A lone valine gives this site its character: it sits on a helix crowded with glutamates, an oily spot in acidic surroundings. The target is a DUF4288 domain-containing protein from Nocardia, and the binder is a nanobody of 117 residues. Everything said here about structure or binding comes from computation; none of it was measured in a laboratory.

Target: MAKSPYIAITLFKFTSDAPDHVPLYREDTTLVYAESEEEARELAEVNFRSDEGSYKNEAGDSITVTPTAIIDVTASLTSDLSEGGDLYSRHFRDFEAYSKWETLLDD

Starting nanobody: EVQLVESGGGLVQPGGSLRLSCAASGGTSSSLNIGWFRQAPGKEREFVAAIWWDRGKTAYADSVKGRFTISADNSKNTAYLQMNSLKPEDTAVYYCAKFDPNYISDWGQGTLVTVSS

Numbering simply runs along each chain as shown. The valine is the target's V46. In the starting model the binder covered it with framework residues F37 and F47, with W52 from CDR2 and with F99 from CDR3. Around this greasy center lay charged and polar contacts: binder R45 formed a salt bridge with target E42, binder K65 did the same with E52, and binder W107 hydrogen-bonded to E39. Binder K57 reached the backbone of E52. Further along CDR3, the backbones of P101, N102 and I104 hydrogen-bonded to target N47, Y33 and K3 respectively, while the Y103 side chain lay against K3 and Y33. Below, "the template" means the best design so far, and each variant was built from it and compared with it.

## A59→V, P101→A, Y103→R

Flagging A59→V with P101→A and Y103→R: this variant was probably looser than the template, by the computed comparison. The template stayed as it was. V59 in CDR2 still lay against target R49, and A101 in CDR3 kept its backbone hydrogen bond to N47. R103 still touched K3 and Y33, where the tyrosine had been. One plausible reason is charge: an arginine beside the target's K3 puts two positive groups close together. The three edits came together, so none can be blamed alone.

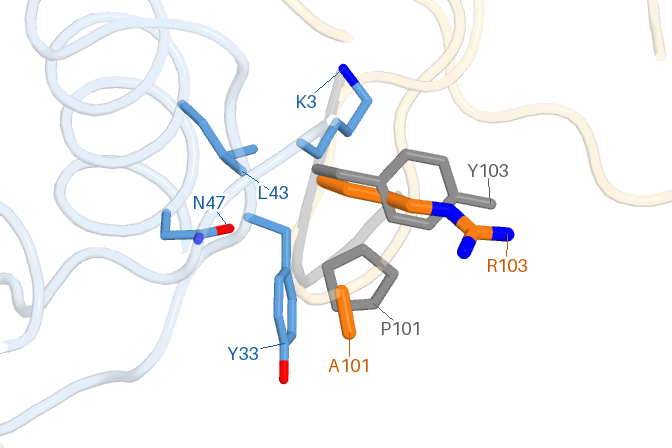
Close-up of Y103→R and P101→A, with the old side chains in gray, the new ones in orange and target residues K3, Y33, L43 and N47 in blue. Dashes in these pictures mark polar contacts in a single prediction; the discussion ignores those that don't recur across predictions.

## Y103→W, I104→L

The pair Y103→W and I104→L appeared detrimental to predicted binding, and the template was kept. W103, near the end of CDR3, held the same two neighbors as the tyrosine, target K3 and Y33. L104 kept its backbone hydrogen bond to K3 and its contact with L43, and also touched E42. Elsewhere, binder W107 lost its hydrogen bond to target E39. That lost polar contact may have contributed, but the model does not show which edit caused it.

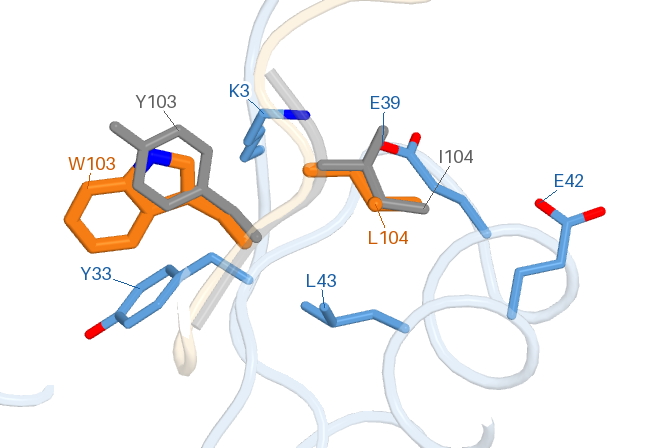
Close-up of I104→L and Y103→W, with target residues K3, Y33, E39, E42 and L43.

## F99→Y, N102→S

Applied to this binder, F99→Y with N102→S was predicted to be beneficial for binding the target, and both edits were carried into the template. Both positions are in CDR3. Y99 rested on target V46 just as the phenylalanine had, and S102 kept the backbone-to-backbone hydrogen bond with Y33. The listed contacts were therefore unchanged and do not explain the gain, nor do they say which edit earned it.

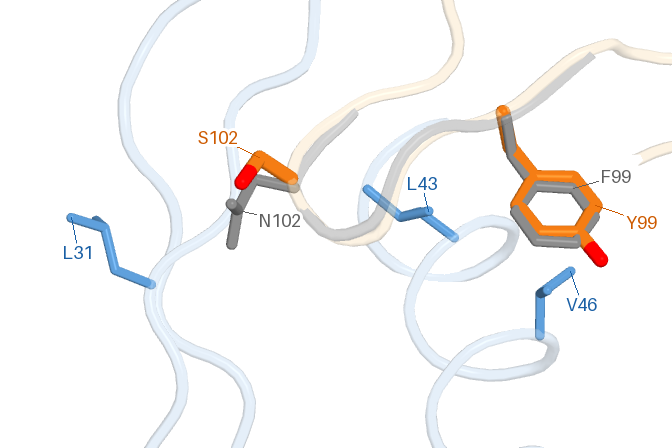
Close-up of N102→S and F99→Y, with target residues L31, L43 and V46.

## K57→P, Y99→R, S102→R

Relative to the template, K57→P, Y99→R and S102→R together made the predicted interaction with the target much weaker. The template did not change. Before the edits, K57 in CDR2 touched target S50 and hydrogen-bonded to the backbone of E52, Y99 covered V46, and S102 paired with Y33 through its backbone. Afterward the modelling gave no placement that could be trusted, so there are no new contacts to read. A likely factor is that charged arginine suits oily V46 less well than an aromatic ring does.

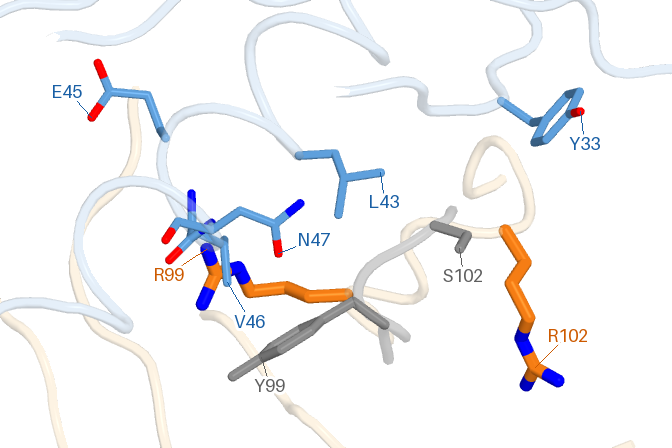
Close-up of S102→R and Y99→R, the variant laid onto the earlier design's pose, with target residues Y33, L43, E45, V46 and N47.

## W52→L, D100→S

In the presence of W52→L and D100→S, predicted binding to the target appeared unaffected, and the template was retained. W52 in CDR2 had covered target V46, R49 and S50; L52 kept only a glancing contact with S50. D100 in CDR3 had merely grazed L43, and S100 did the same. Meanwhile K57 gained a hydrogen bond to the backbone of S50, A59 came to rest on S50, and binder D62 formed a salt bridge with R49. These new polar contacts may have offset the lost tryptophan surface.

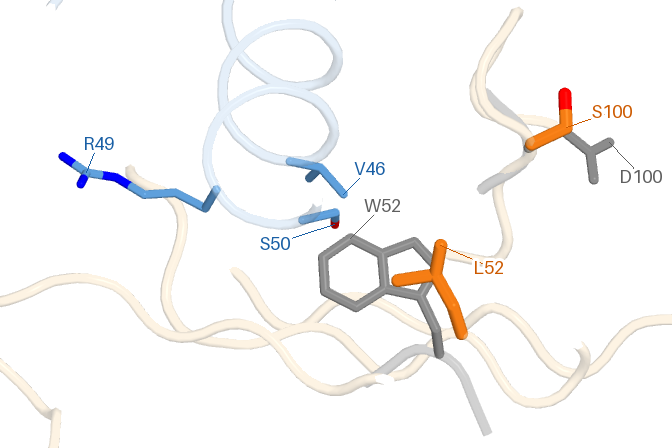
Close-up of W52→L and D100→S, with target residues V46, R49 and S50.

## A59→S, P101→S, S102→D

Flagging A59→S, P101→S and S102→D: the combination was probably far looser than the template by prediction, and it was not adopted. The template's A59 lay on target R49, P101 held N47 through its backbone, and S102 paired with Y33. In the variant the binder was modelled in a different position. S59 only grazed target E58, D102 only grazed Y55, and S101 had no lasting contact. The negative charge of D102 may have been unwelcome on so acidic a target, though the edits cannot be separated.

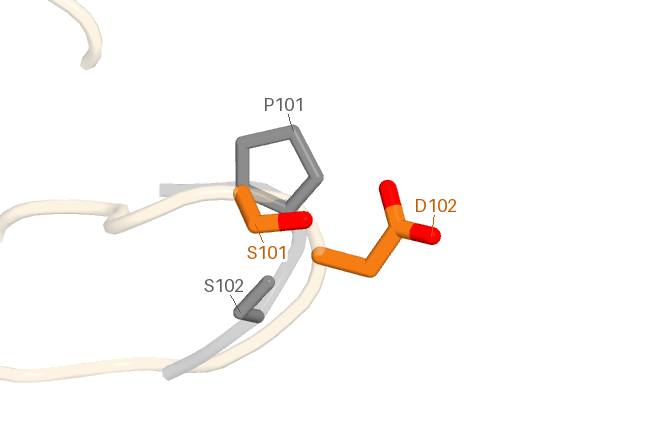
Close-up of S102→D and P101→S, with the old binder laid onto the new pose and no target residue close enough to be drawn.

## R55→F, S102→F

R55→F with S102→F appeared strongly detrimental to predicted binding, so the template stood. R55 in CDR2 had only brushed target S50, while S102 contributed its backbone hydrogen bond with Y33. With both phenylalanines in place, the model no longer settled on a dependable pose. The bulk of an aromatic ring in place of small S102 is a possible cause, but this pair does not isolate it.

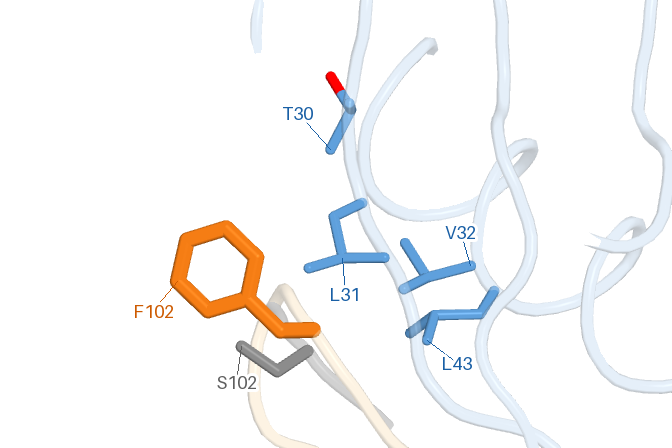
Close-up of S102→F, with target residues T30, L31, V32 and L43.

## D100→N

Applied to this binder, D100→N was predicted to be beneficial for binding the target, and N100 joined the template. It was the only edit, so the gain belongs to it. The aspartate had made slight contact with target L43; the asparagine touched L43 and N47, both lightly. Contacts this small explain little. Removing a negative charge near a glutamate-rich helix is a reasonable inference.

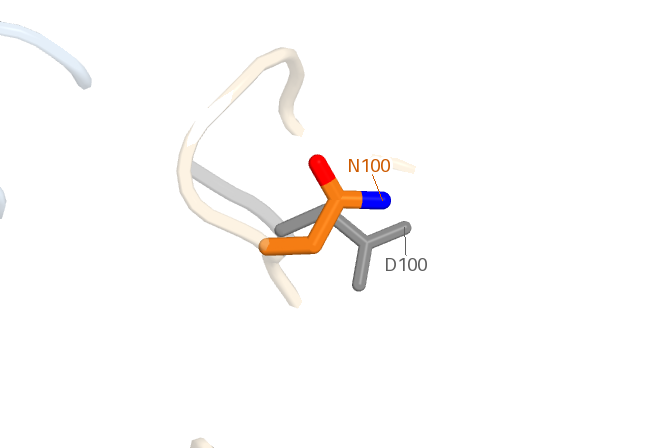
Close-up of D100→N, with no target residue close enough to be drawn.

## R55→I, A59→K, N100→Q

Relative to the template, R55→I, A59→K and N100→Q made the predicted interaction with the target much weaker, and none was kept. R55 had brushed target S50, A59 had rested on R49, and N100 had lightly touched L43 and N47. The variant had no reliable modelled pose. K59 would bring a positive charge toward the target's positive R49, which may have hurt, but the other two edits remain possible causes.

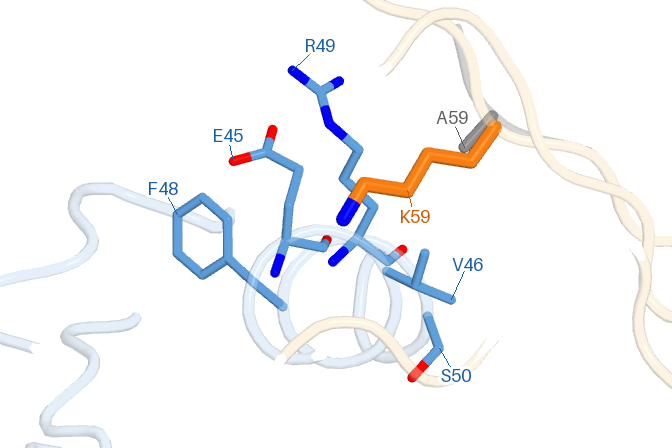
Close-up of A59→K, the variant laid onto the earlier design's pose, with target residues E45, V46, F48, R49 and S50.

## W52→N, N100→D, P101→S

In the presence of W52→N, N100→D and P101→S, predicted binding to the target appeared unaffected; the template was left alone. N52 made no lasting contact, giving up the tryptophan's hold on target V46, R49 and S50. D100 still grazed L43, and S101 kept the backbone hydrogen bond to N47. K57 lost its packing against S50 but hydrogen-bonded to that residue's backbone, A59 moved onto S50, and D62 bridged to R49, while Y60 lost its backbone hydrogen bond to R49. Polar gains may again have balanced the losses.

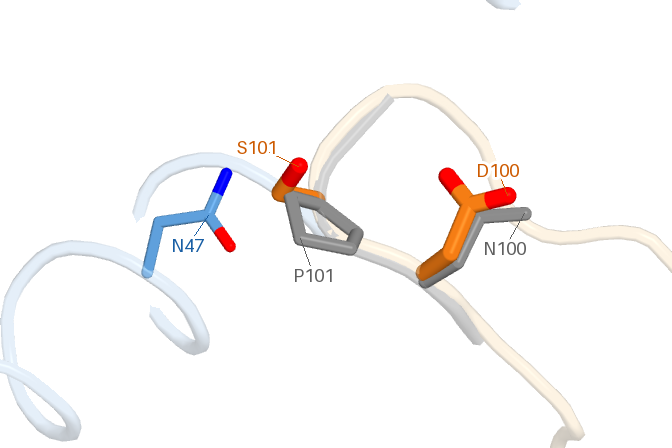
Close-up of P101→S and N100→D, with target residue N47.

## N100→Q, S102→L

Flagging N100→Q and S102→L: together they were probably far looser than the template, as computed, and the template remained. Q100 still grazed target L43 but no longer reached N47. L102 even kept the backbone pairing with Y33. The contacts do not account for so large a loss. Leucine is bulkier and less polar than serine, which may matter at 102.

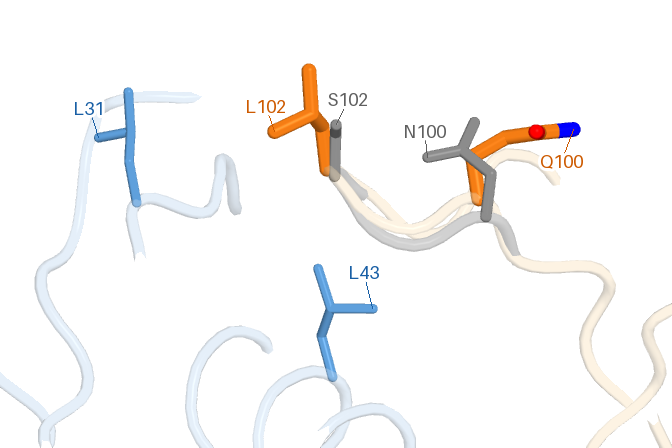
Close-up of S102→L and N100→Q, with target residues L31 and L43.

## K57→N, A59→W, S102→W

K57→N, A59→W and S102→W appeared strongly detrimental to predicted binding, and the template was unchanged. They replaced the lysine that reached target S50 and E52, the alanine on R49 and the serine paired with Y33. No trustworthy pose emerged. Two large tryptophans in place of small residues may have been too bulky, though the contribution of each edit is unknown.

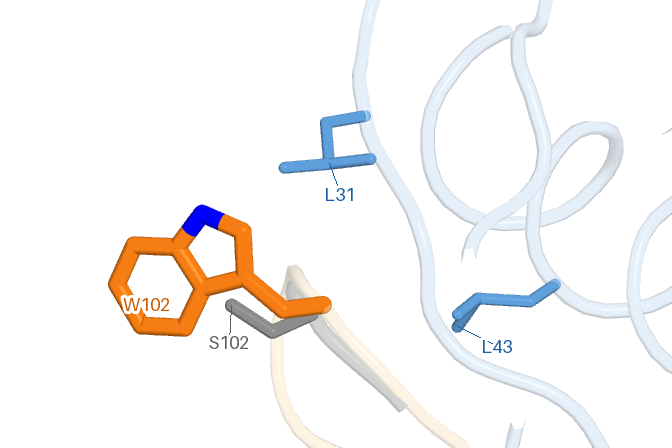
Close-up of S102→W, with target residues L31 and L43.

## S102→V

Applied to this binder, S102→V was predicted to be highly detrimental to binding the target, and S102 stayed in the template. This was a single edit, so the loss can be assigned to it. The serine had paired with target Y33 through its backbone; with valine, the model found no secure placement. Valine is bulkier than serine and has no polar group, which is the likeliest difference to matter.

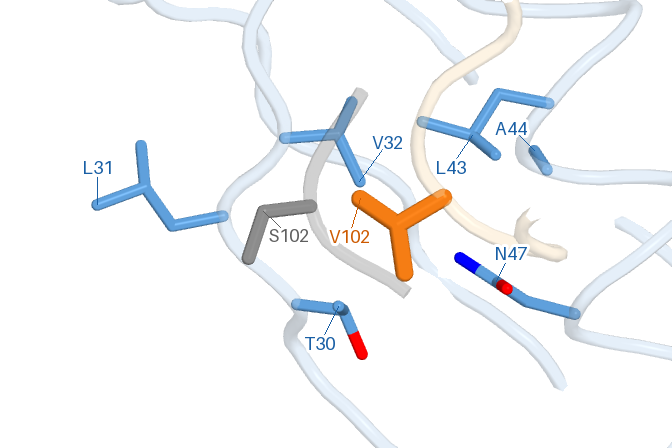
Close-up of S102→V, the variant laid onto the earlier design's pose, with target residues T30, L31, V32, L43, A44 and N47.

## S29→F, Y99→L, P101→G

Relative to the template, S29→F, Y99→L and P101→G made the predicted interaction with the target much weaker, and they were set aside. Position 29, in CDR1, had no lasting contact before or after. L99 still covered target V46, but G101 lost the backbone hydrogen bond to N47 and only skimmed N47 and L43. Y60 also lost its backbone bond to R49, and W107 its packing on E42, despite new polar contacts from K57 to S50 and D62 to R49. Glycine's flexibility may have loosened this part of CDR3.

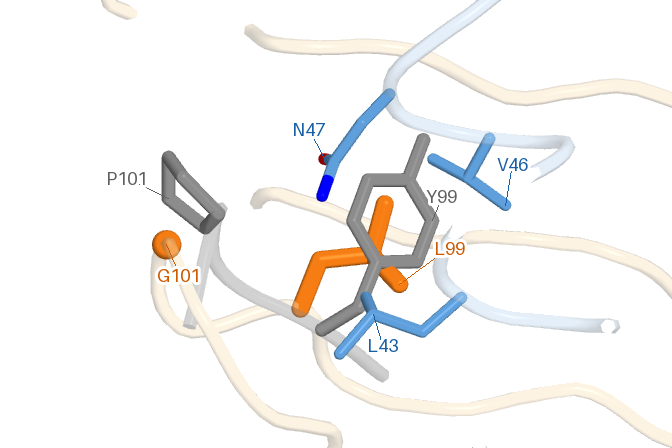
Close-up of P101→G and Y99→L, with target residues L43, V46 and N47.

## K57→R, Y99→L, P101→G

In the presence of K57→R, Y99→L and P101→G, predicted binding to the target appeared greatly diminished, and the template held. R57 hydrogen-bonded to the backbones of target S50 and E52, and D62 bridged to R49, though Y60 lost its bond there. L99 stayed on V46, and this time G101 kept its backbone bond to N47. Leucine's lack of an aromatic ring may be part of the cause, but it arrived with glycine in both variants that carried it.

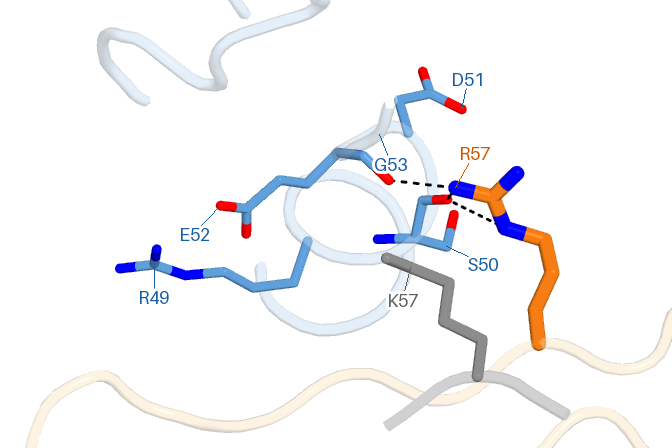
Close-up of K57→R, with target residues R49, S50, D51, E52 and G53.

## W52→N, R55→K, Y99→F

Flagging W52→N, R55→K and Y99→F: this variant was probably tighter than the template, as predicted, and all three edits were carried forward. N52 gave up the tryptophan's contacts with target V46 and R49 but hydrogen-bonded to S50. K55 rested on S50 and formed a salt bridge with D51, where R55 had only brushed S50. F99 covered L43 as well as V46. K57 lost its packing on S50, and Y60 its backbone bond to R49. The new pairing of opposite charges at K55 probably helped, though the edits were not tested apart.

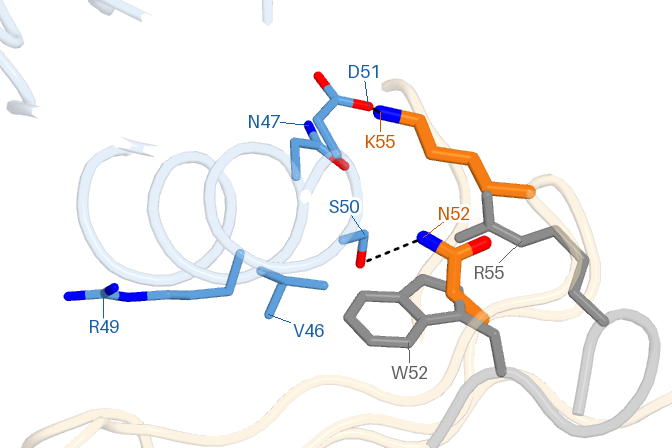
Close-up of W52→N and R55→K, with target residues V46, N47, R49, S50 and D51.

## N52→Q, N100→T, Y103→T

N52→Q, N100→T and Y103→T appeared detrimental to predicted binding, and the template was kept. Q52 only skimmed target S50, losing the asparagine's hydrogen bond, and T100 grazed L43 as before. T103 hydrogen-bonded to the backbone of Y33 but no longer touched K3. K55 lost its contacts with S50 and D51, and K57 its bond to E52, while A59 gained contact with S50. The missing salt bridge at D51 is a plausible reason.

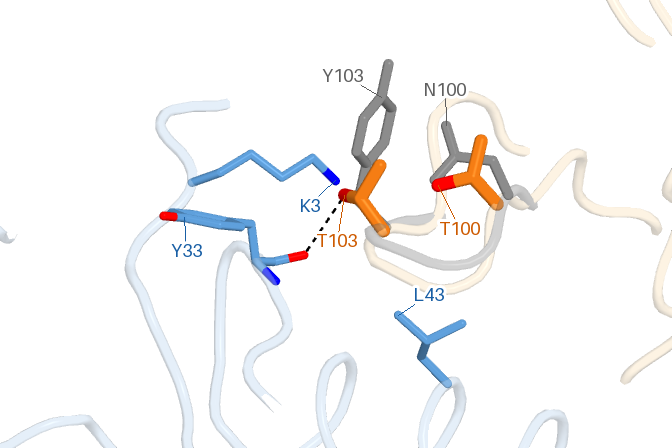
Close-up of Y103→T and N100→T, with target residues K3, Y33 and L43.

## The final design

The last template was the best overall, and was predicted to bind far better than the starting nanobody. It differs from the start by W52→N, R55→K, D100→N and N102→S; position 99 returned to phenylalanine.

Final nanobody: EVQLVESGGGLVQPGGSLRLSCAASGGTSSSLNIGWFRQAPGKEREFVAAINWDKGKTAYADSVKGRFTISADNSKNTAYLQMNSLKPEDTAVYYCAKFNPSYISDWGQGTLVTVSS

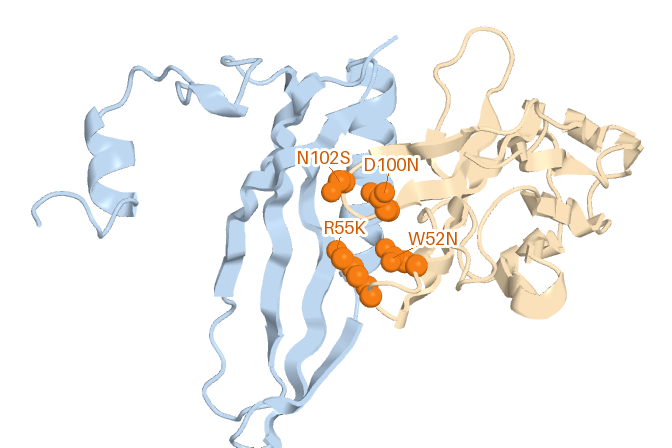
The whole final complex, with the target in pale blue, the binder in pale orange and the side chains that differ from the start as orange spheres.

## What this target wants from a binder

The predictions favor an aromatic cover over the target's V46. Binder F37 and F47 supplied it throughout, and position 99 served as either phenylalanine or tyrosine; arginine or leucine there appeared only in variants that fared far worse, always with other edits.

Around that center, the acidic target favors positive side chains: R45 toward E42, K65 toward E52 and, in the final model, K55 toward D51. K57 is worth keeping for its reach to the backbone of E52. W107 adds a hydrogen bond to E39, and D62 can pair with R49, a rare positive residue here. At 52, a large aromatic was not essential, and asparagine was part of the best design.

In CDR3, position 102 is the strictest. Serine worked best, valine alone was heavily penalized, and the larger or charged replacements all came in variants that did far worse. At 100, asparagine improved on aspartate by itself; glutamine and threonine appeared only in losing combinations. At 101, proline remains the safe choice: serine was tolerated once, while glycine twice accompanied large losses. Y103 is best left as tyrosine, since arginine, tryptophan and threonine each came with weaker predicted binding. Small A59 also deserves to stay, because no replacement there accompanied a gain.